Interviewer: What is the target, and where does the binder sit?

Designer: It is a YmaF family protein from Paenibacillaceae. The binder, a nanobody, sits on strands and loops that mix aromatic, aliphatic and charged side chains. Every structure and outcome here is a computed prediction, untested by experiment.

Interviewer: The target sequence is: MLSPKPIDRYGSPSHAHYARVVSSMQLGHLHKIDFFTYPVNGSGSDGHFHDYQGVTRVASYDGQVHFHRFYGITGPAIALPDGSHYHRFSGNVDDEPFSFEGGSYKTVLTIPRHMHFYSGVTGSGLGYEPSGW

The starting nanobody is: QVQLVESGGGLVQAGGSLRLSCAASGFTASIHNVHWYRQAPGKEREWVAAISPGGGDTHYADSVKGRFTISRDNAKNTVYLQMNSLKPEDTAVYYCNVKLRVGGLGREWYWGQGTQVTVSS

Predicted complex (target, then binder):
């Protein structure tokens, strides 16, 4: 074994970002979207990015509530003059509408499949992993 | 059963090209982020490239920018890594990788078994 894991040698904590956006309107509704990214070790000048995933907040179609899954990858780190950084992101949510029943996702068959576009920027880096990863 | 299978590796002379494939089964890869990593003997696994759902966002390690292109074919549930202008330092086993949420609550990394790329000078 020629080298250790990089994270445990450098003393820099992994960091994550929070994001909150509203999706595009589709079928007469929109979804609020918020997430924390997966953590990485990185700085605002190294071009790093973060994976993210989650579920939207619920919205109604024809009186029935649902949410969508989403996955994405941010753009590269964009440095700010104060030494912090942020990332741009965009994507579409998965087109399958779900509800949460009995510990699992269940497709809401009475809602047509549809997507919502979202885009935005993250907040500044948080110097440690948020609880709930 | 979630499975990733890499293929397309081989022996090539410096300056040559290869196209790697990552065939996915047991899940729909088109809605997940997919990464390529590589590992040379005696070195840590190194990130190479990433592609977002739908293919709209791609990212590359500095060492491969301009030479490698990641892409996907949703009809074949497959992600590709086109490697041009290959150098001896690209010699490694190449792996594709996804991170899945099982049941929406858990997280698991899935790796393929890898495909060997050897670039001779």
């Amino acid at each position: 074994m020629l080298s250790p894991k990089p994270i445990d040698r450098y003393g820099s904590p992994s960091h994550a970002h929070y994001a909150r956006v509203v999706s595009s309107m589709q079928l007469g509704h929109l979804h609020k979207i918020d997430f924390f990214t997966y953590p990485v070790n990185g700085s605002g000048s190294d071009g790093h990015f973060h994976d993210y995933q989650g579920v939207t907040r619920v919205a109604s179609y024809d009186g029935q509530v649902h949410f969508h899954r989403f996955y994405g990858i941010t753009g590269p780190a964009i440095a700010l003059p104060d030494g912090s950084h942020y990332h741009r992101f965009s994507g579409n949510v998965d087109d399958e509408p779900f509800s949460f029943e009995g510990g699992s996702y269940k497709t809401v068959l009475t809602i047509p499949r549809h997507m919502h576009f979202y885009s935005g920027v993250t907040g500044s880096g948080l110097g440690y992993e948020p609880s709930g990863w | 059963q979630v499975q990733l299978v890499e293929s397309g590796g081989g022996l090539v002379q410096a300056g040559g090209s290869l196209r790697l494939s990552c065939a996915a089964s047991g899940f729909t890869a088109s809605i997940h982020n997919v990464h390529w990593y590589r590992q040379a003997p005696g070195k840590e696994r190194e990130w190479v490239a990433a592609i977002s759902p739908g293919g709209g966002d791609t990212h590359y390690a500095d060492s491969v920018k301009g030479r490698f292109t990641i892409s996907r074919d949703n009809a074949k549930n497959t992600v590709y890594l086109q490697m041009n202008s290959l150098k001896p330092e690209d010699t490694a086993v190449y792996y594709c990788n996804v991170k899945l949420r099982v049941g929406g609550l858990g997280r698991e990394w899935y790796w393929g078994q890898g495909t060997q790329v050897t670039v001779s000078s």

Numbering runs sequentially along each chain. How do the two meet?

Designer: The binder's H35, W47, A50 and H59 surround target F49, while its N33 and H35 hydrogen-bond to target D51. CDR1 and CDR2 cover target Y71 and I73, and CDR3 reaches target Y38 and Q53. Each mutant is compared with the parent sequence, the best design so far.

Interviewer: What happens with binder changes S52K, G103R and L105F?

Designer: They are predicted to be very harmful. S52 in CDR2 rests against target I73, while the two CDR3 positions have no steady partner. The mutant has no reliable pose, and no single change can be blamed.

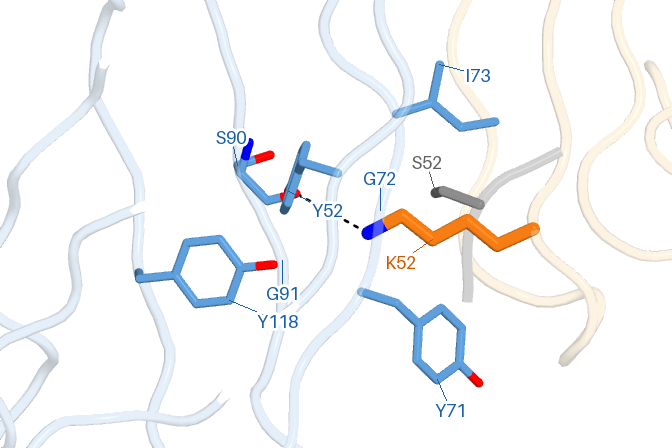
S52K is shown near target Y71, G72 and I73, with the old side chain gray, the new one orange and target residues blue. In every panel, a dashed line is a polar contact in that particular model; the discussion ignores those that don't recur across predictions.

Interviewer: And I31Y in CDR1?

Designer: The modelled interface deteriorates sharply. Isoleucine grazes target R69, Y71 and D94. With tyrosine the binder cannot be placed confidently, perhaps because the ring fits poorly there.

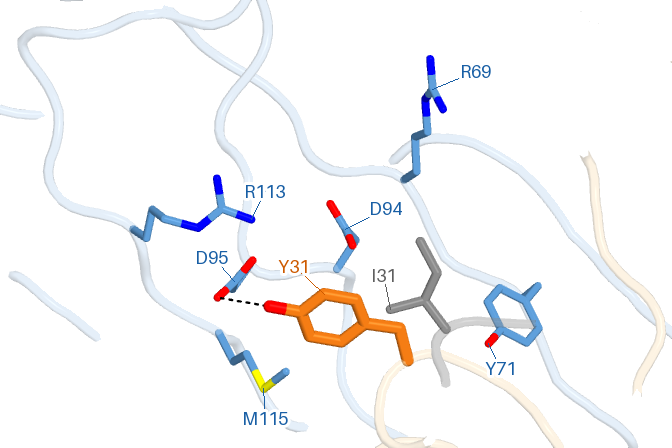
I31Y is shown with target R69, Y71 and D94.

Interviewer: What about I31V, S52R and R101T together?

Designer: They are expected to reduce affinity greatly. Besides altering positions 31 and 52, they remove a CDR3 arginine lying against target Q53. No dependable pose remains to show which matters.

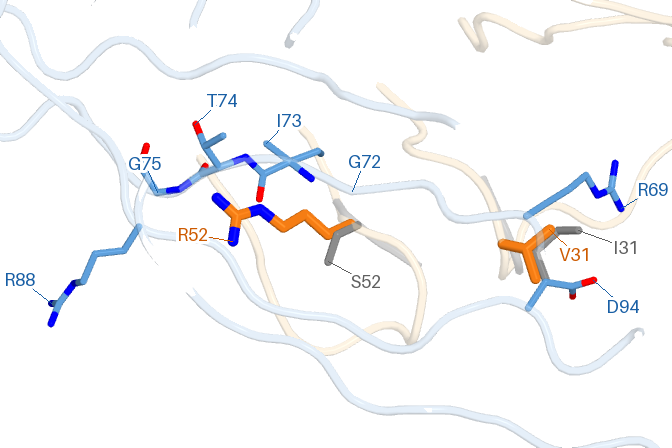
S52R and I31V are laid onto the earlier pose, near target R69, I73 and D94.

Interviewer: How does S52D fare?

Designer: It is predicted to be very harmful. A negative charge replaces the small, neutral serine beside target I73, and the pose becomes uncertain. The charge may be unwelcome in these surroundings.

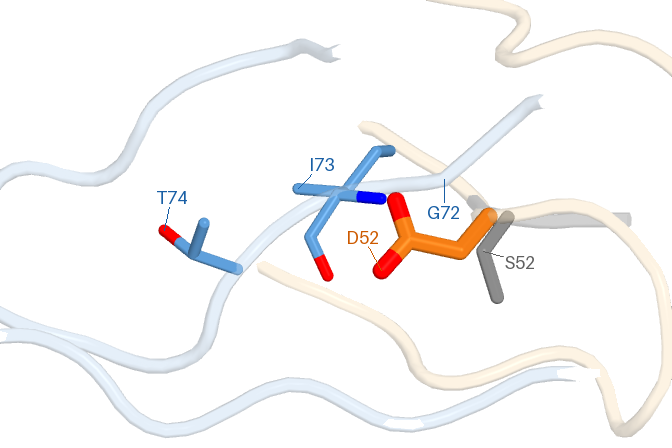
S52D is laid onto the earlier pose, beside target G72, I73 and T74.

Interviewer: And P53R in CDR2?

Designer: The modelled interface deteriorates. Proline lies against target Y71, whereas arginine yields no convincing pose. A compact, rigid ring plausibly suits that aromatic surface better than a long, charged chain.

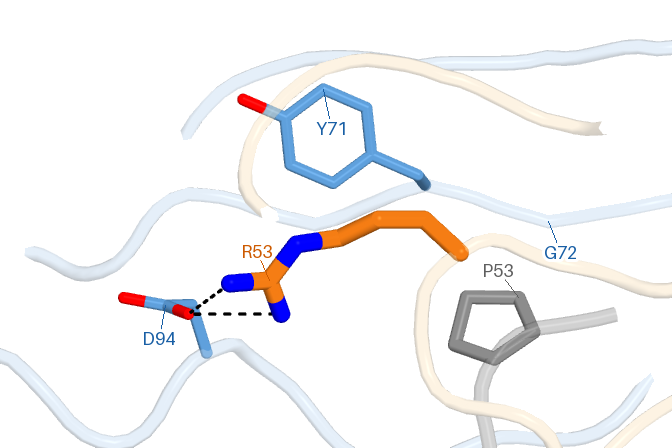
P53R is shown with target Y71, G72 and D94.

Interviewer: What does G103S do in CDR3?

Designer: It is expected to reduce affinity. The pose becomes unreliable, yet glycine has no steady target contact to lose, so contacts do not explain this.

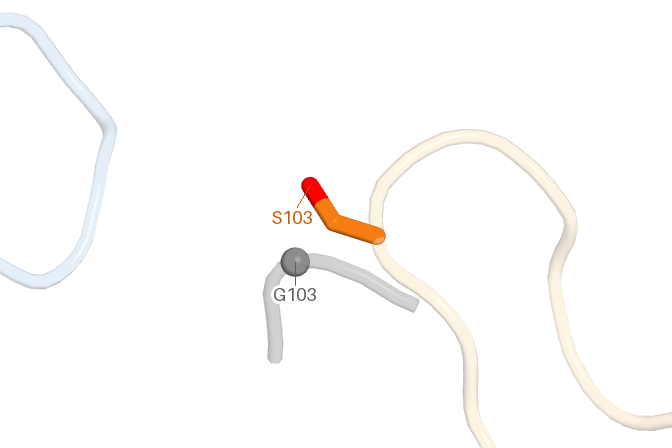
G103S is shown with no target residue close enough to draw.

Interviewer: And K99G in the same loop?

Designer: That is predicted to be harmful. Lysine lies against target Y38, and glycine leaves no side chain to cover the ring, which may be why the binder's placement becomes uncertain.

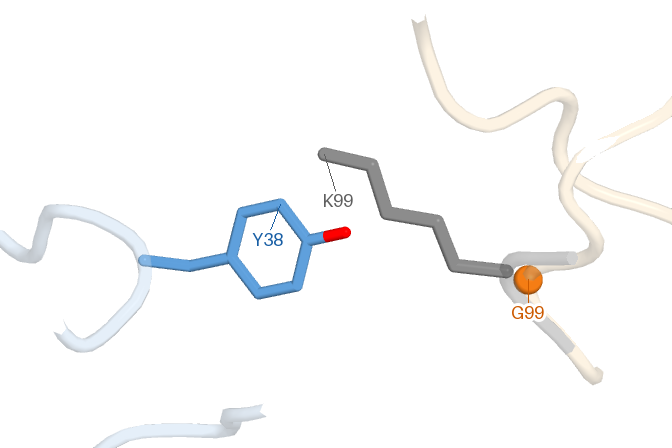
K99G is shown beside target Y38.

Interviewer: What comes of S52T, G104L and L105F?

Designer: The modelled interface deteriorates badly. Threonine adds a branch beside target I73, and two CDR3 residues without steady contacts grow larger. With no trustworthy pose, the cause stays unresolved.

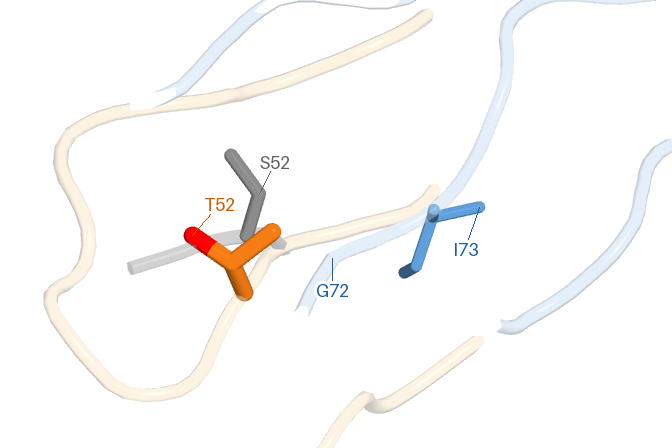
S52T is shown with target G72 and I73.

Interviewer: How about H32Y, D57I and L100I?

Designer: The modelled interface improves, and this mutant becomes the parent sequence. In CDR2, D57 only brushes target I73 and S90, whereas I57 packs against I73, a sensible hydrophobic pairing. Y32 keeps histidine's contact with target Y71, and position 100 still has no steady partner. The pose shifts, and framework W47 gains contact with target P4. No change can take the credit alone.

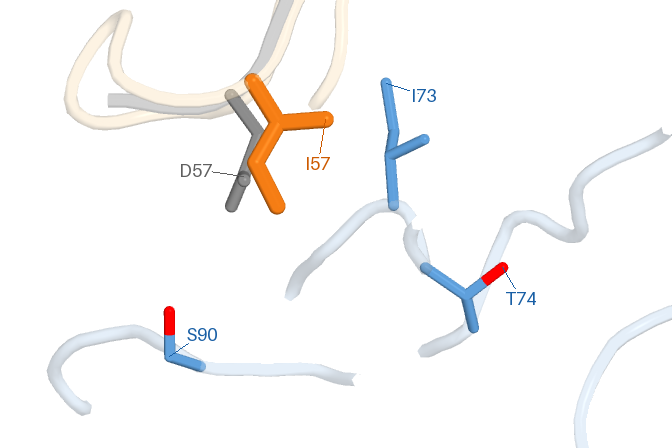
D57I is shown with target I73, T74 and S90.

Interviewer: What does I31Y do on this background?

Designer: It is predicted to be harmful. I31 now sits against target Y71 and D94, and tyrosine keeps only D94. Losing the aromatic partner is a likely cost.

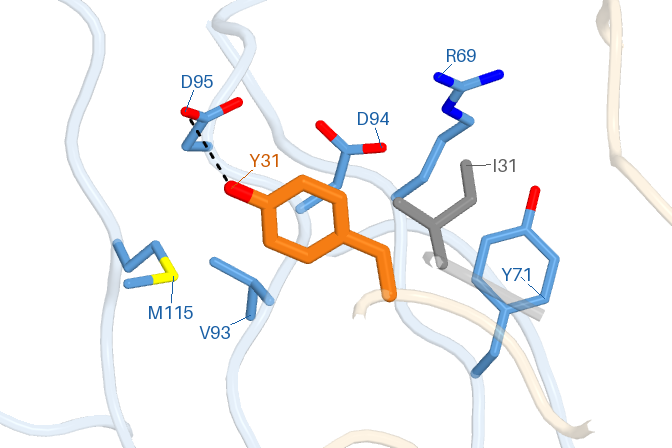
I31Y is shown with target Y71, D94 and D95.

Interviewer: And A50V in CDR2?

Designer: A large drop in affinity is expected. Valine keeps alanine's contact with target F49 and adds I73, but binder H35 loses its packing on F49. The extra bulk seems to disturb a close-fitting cluster.

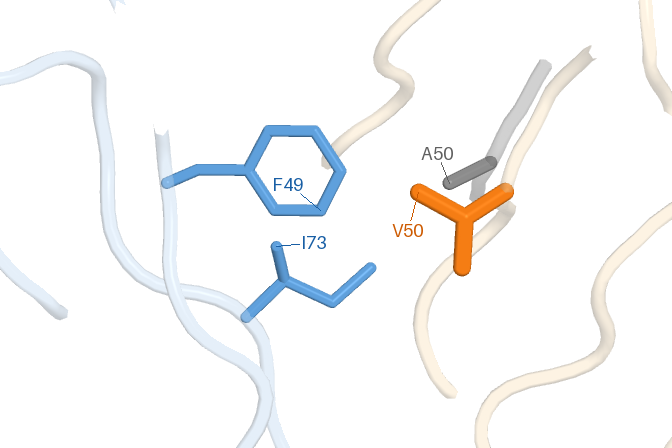
A50V is shown with target F49 and I73.

Interviewer: What about R101N?

Designer: It is predicted to be harmless but no better, so the parent sequence stays. Arginine now only skims target Q53, and asparagine skims Q53 and Y71, so little appears gained or lost.

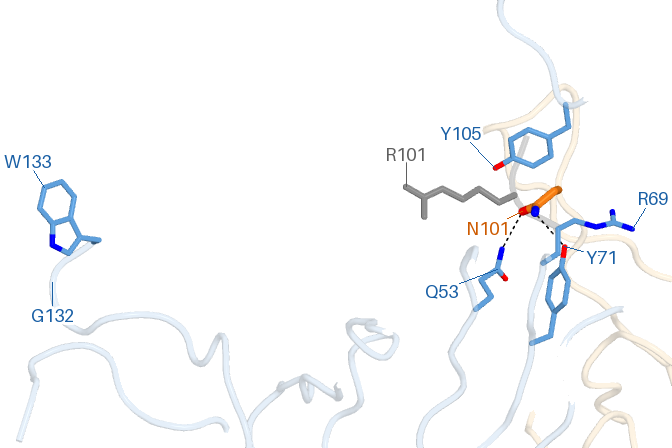
R101N is shown with target Q53, R69 and Y71.

Interviewer: And R101Y?

Designer: The modelled interface is about as good as before, and the change is not kept. Tyrosine packs against target Y38 and Q53, but this fuller contact brings no evident benefit.

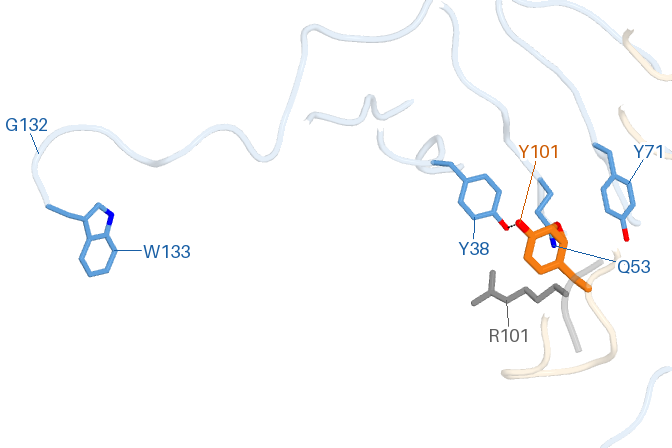
R101Y is shown with target Y38, Q53 and Y71.

Interviewer: How does S52D fare on this parent sequence?

Designer: It is expected to enhance affinity, and it is carried forward. Serine hardly reaches target I73 here, while aspartate packs against it, although binder W47 loses target P4. This same change is predicted to be very harmful in the starting design. Perhaps the shifted pose, or removal of the negative D57 from the same loop, now accommodates it.

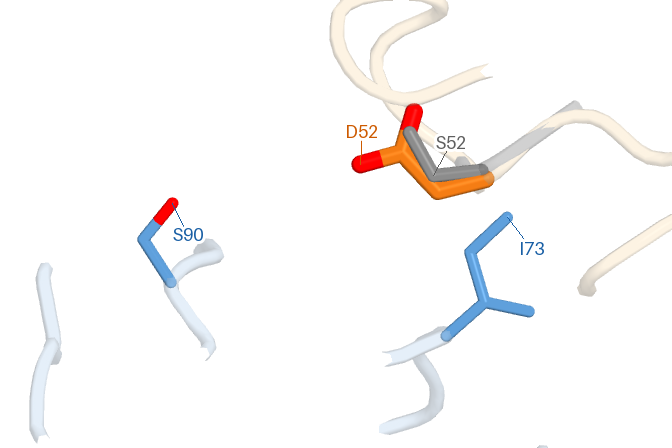
S52D is shown with target I73 and S90.

Interviewer: With D52 in place, what does I31Y do?

Designer: The modelled interface deteriorates greatly. Tyrosine lies against target D94 and D95 and hydrogen-bonds to D95, but gives up isoleucine's contact with target Y71. The new bond apparently cannot compensate.

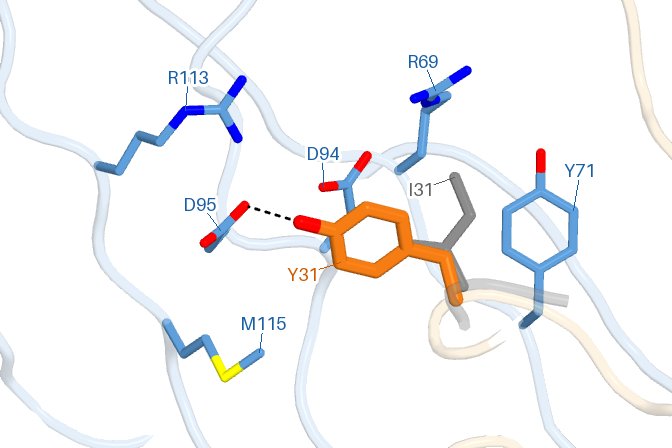
I31Y is shown among target R69, Y71, D94 and D95.

Interviewer: And I31Y combined with I57T and K99G?

Designer: That mutant is predicted to be very harmful. It replaces side chains resting on target Y71, I73 and Y38 respectively, including a lysine now hydrogen-bonded to Y38. No credible pose emerges, and the effects cannot be separated.

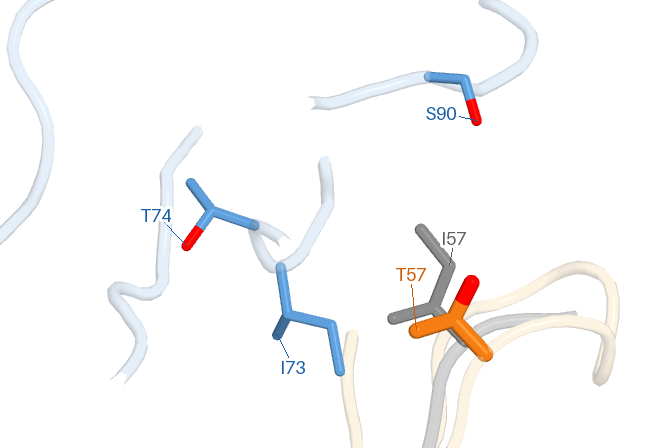
I57T is laid onto the earlier pose, near target I73, T74 and S90.

Interviewer: What about V102T in CDR3?

Designer: It is predicted to be very helpful, and it is kept. Neither valine nor the similarly shaped, more polar threonine contacts the target steadily, so the effect is presumably indirect, perhaps through loop conformation. The pose shifts: binder Y32 gains a hydrogen bond to target D94, K99 gains one to target Q53, and P53 meets target G72. Binder H59 and R107 lose their contacts with target I73 and Y38 respectively.

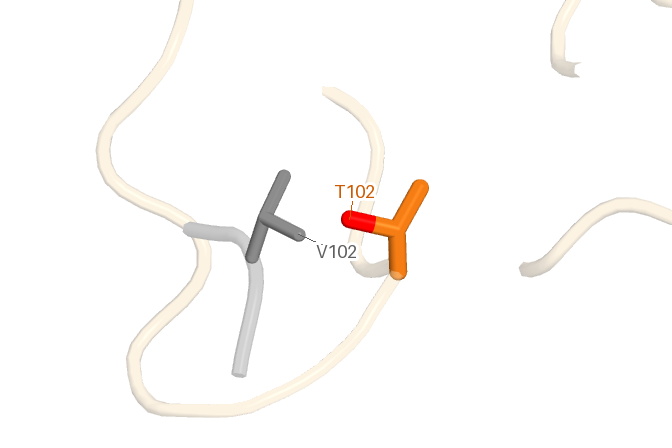
V102T is shown with the old binder laid onto the new pose and no target residue close enough to draw.

Interviewer: Which design is best overall?

Designer: That last mutant, carrying H32Y, S52D, D57I, L100I and V102T. Its interface is confidently modelled and predicted to be far better than the starting one. Its sequence is: QVQLVESGGGLVQAGGSLRLSCAASGFTASIYNVHWYRQAPGKEREWVAAIDPGGGITHYADSVKGRFTISRDNAKNTVYLQMNSLKPEDTAVYYCNVKIRTGGLGREWYWGQGTQVTVSS

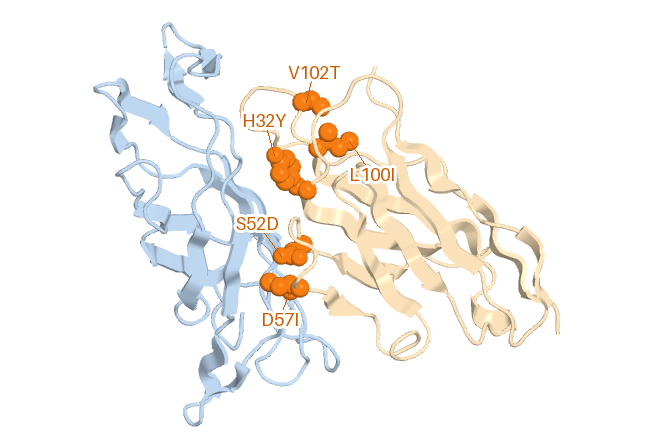
The final complex is shown with the target pale blue, the binder pale orange and side chains that differ from the start as orange spheres.

Interviewer: So what does this target want from a binder?

Designer: The predictions favor rings at binder positions 35, 47 and 59 around target F49, with a small alanine at 50, and hydrogen bonds from binder N33 and H35 to target D51. Near target Y71 they favor binder I31, Y32 and P53. Near target I73 they favor D52, but only on the background containing Y32, I57 and I100.

In CDR3 they favor threonine at 102, glycine at 103 and a lysine at 99 that hydrogen-bonds to target Y38 and Q53. In the final pose, binder R101 forms salt bridges with target D94 and E96, despite the target's nearby R69 and R113. The backbone of binder residues 104 to 106 hydrogen-bonds to target R69, Y71 and Q53.

The predictions disfavor tyrosine at binder position 31, valine at 50, arginine at 53, glycine at 99 and serine at 103. Around target F49 and Y71, they favor preserving existing packing over reaching for new contacts with larger side chains.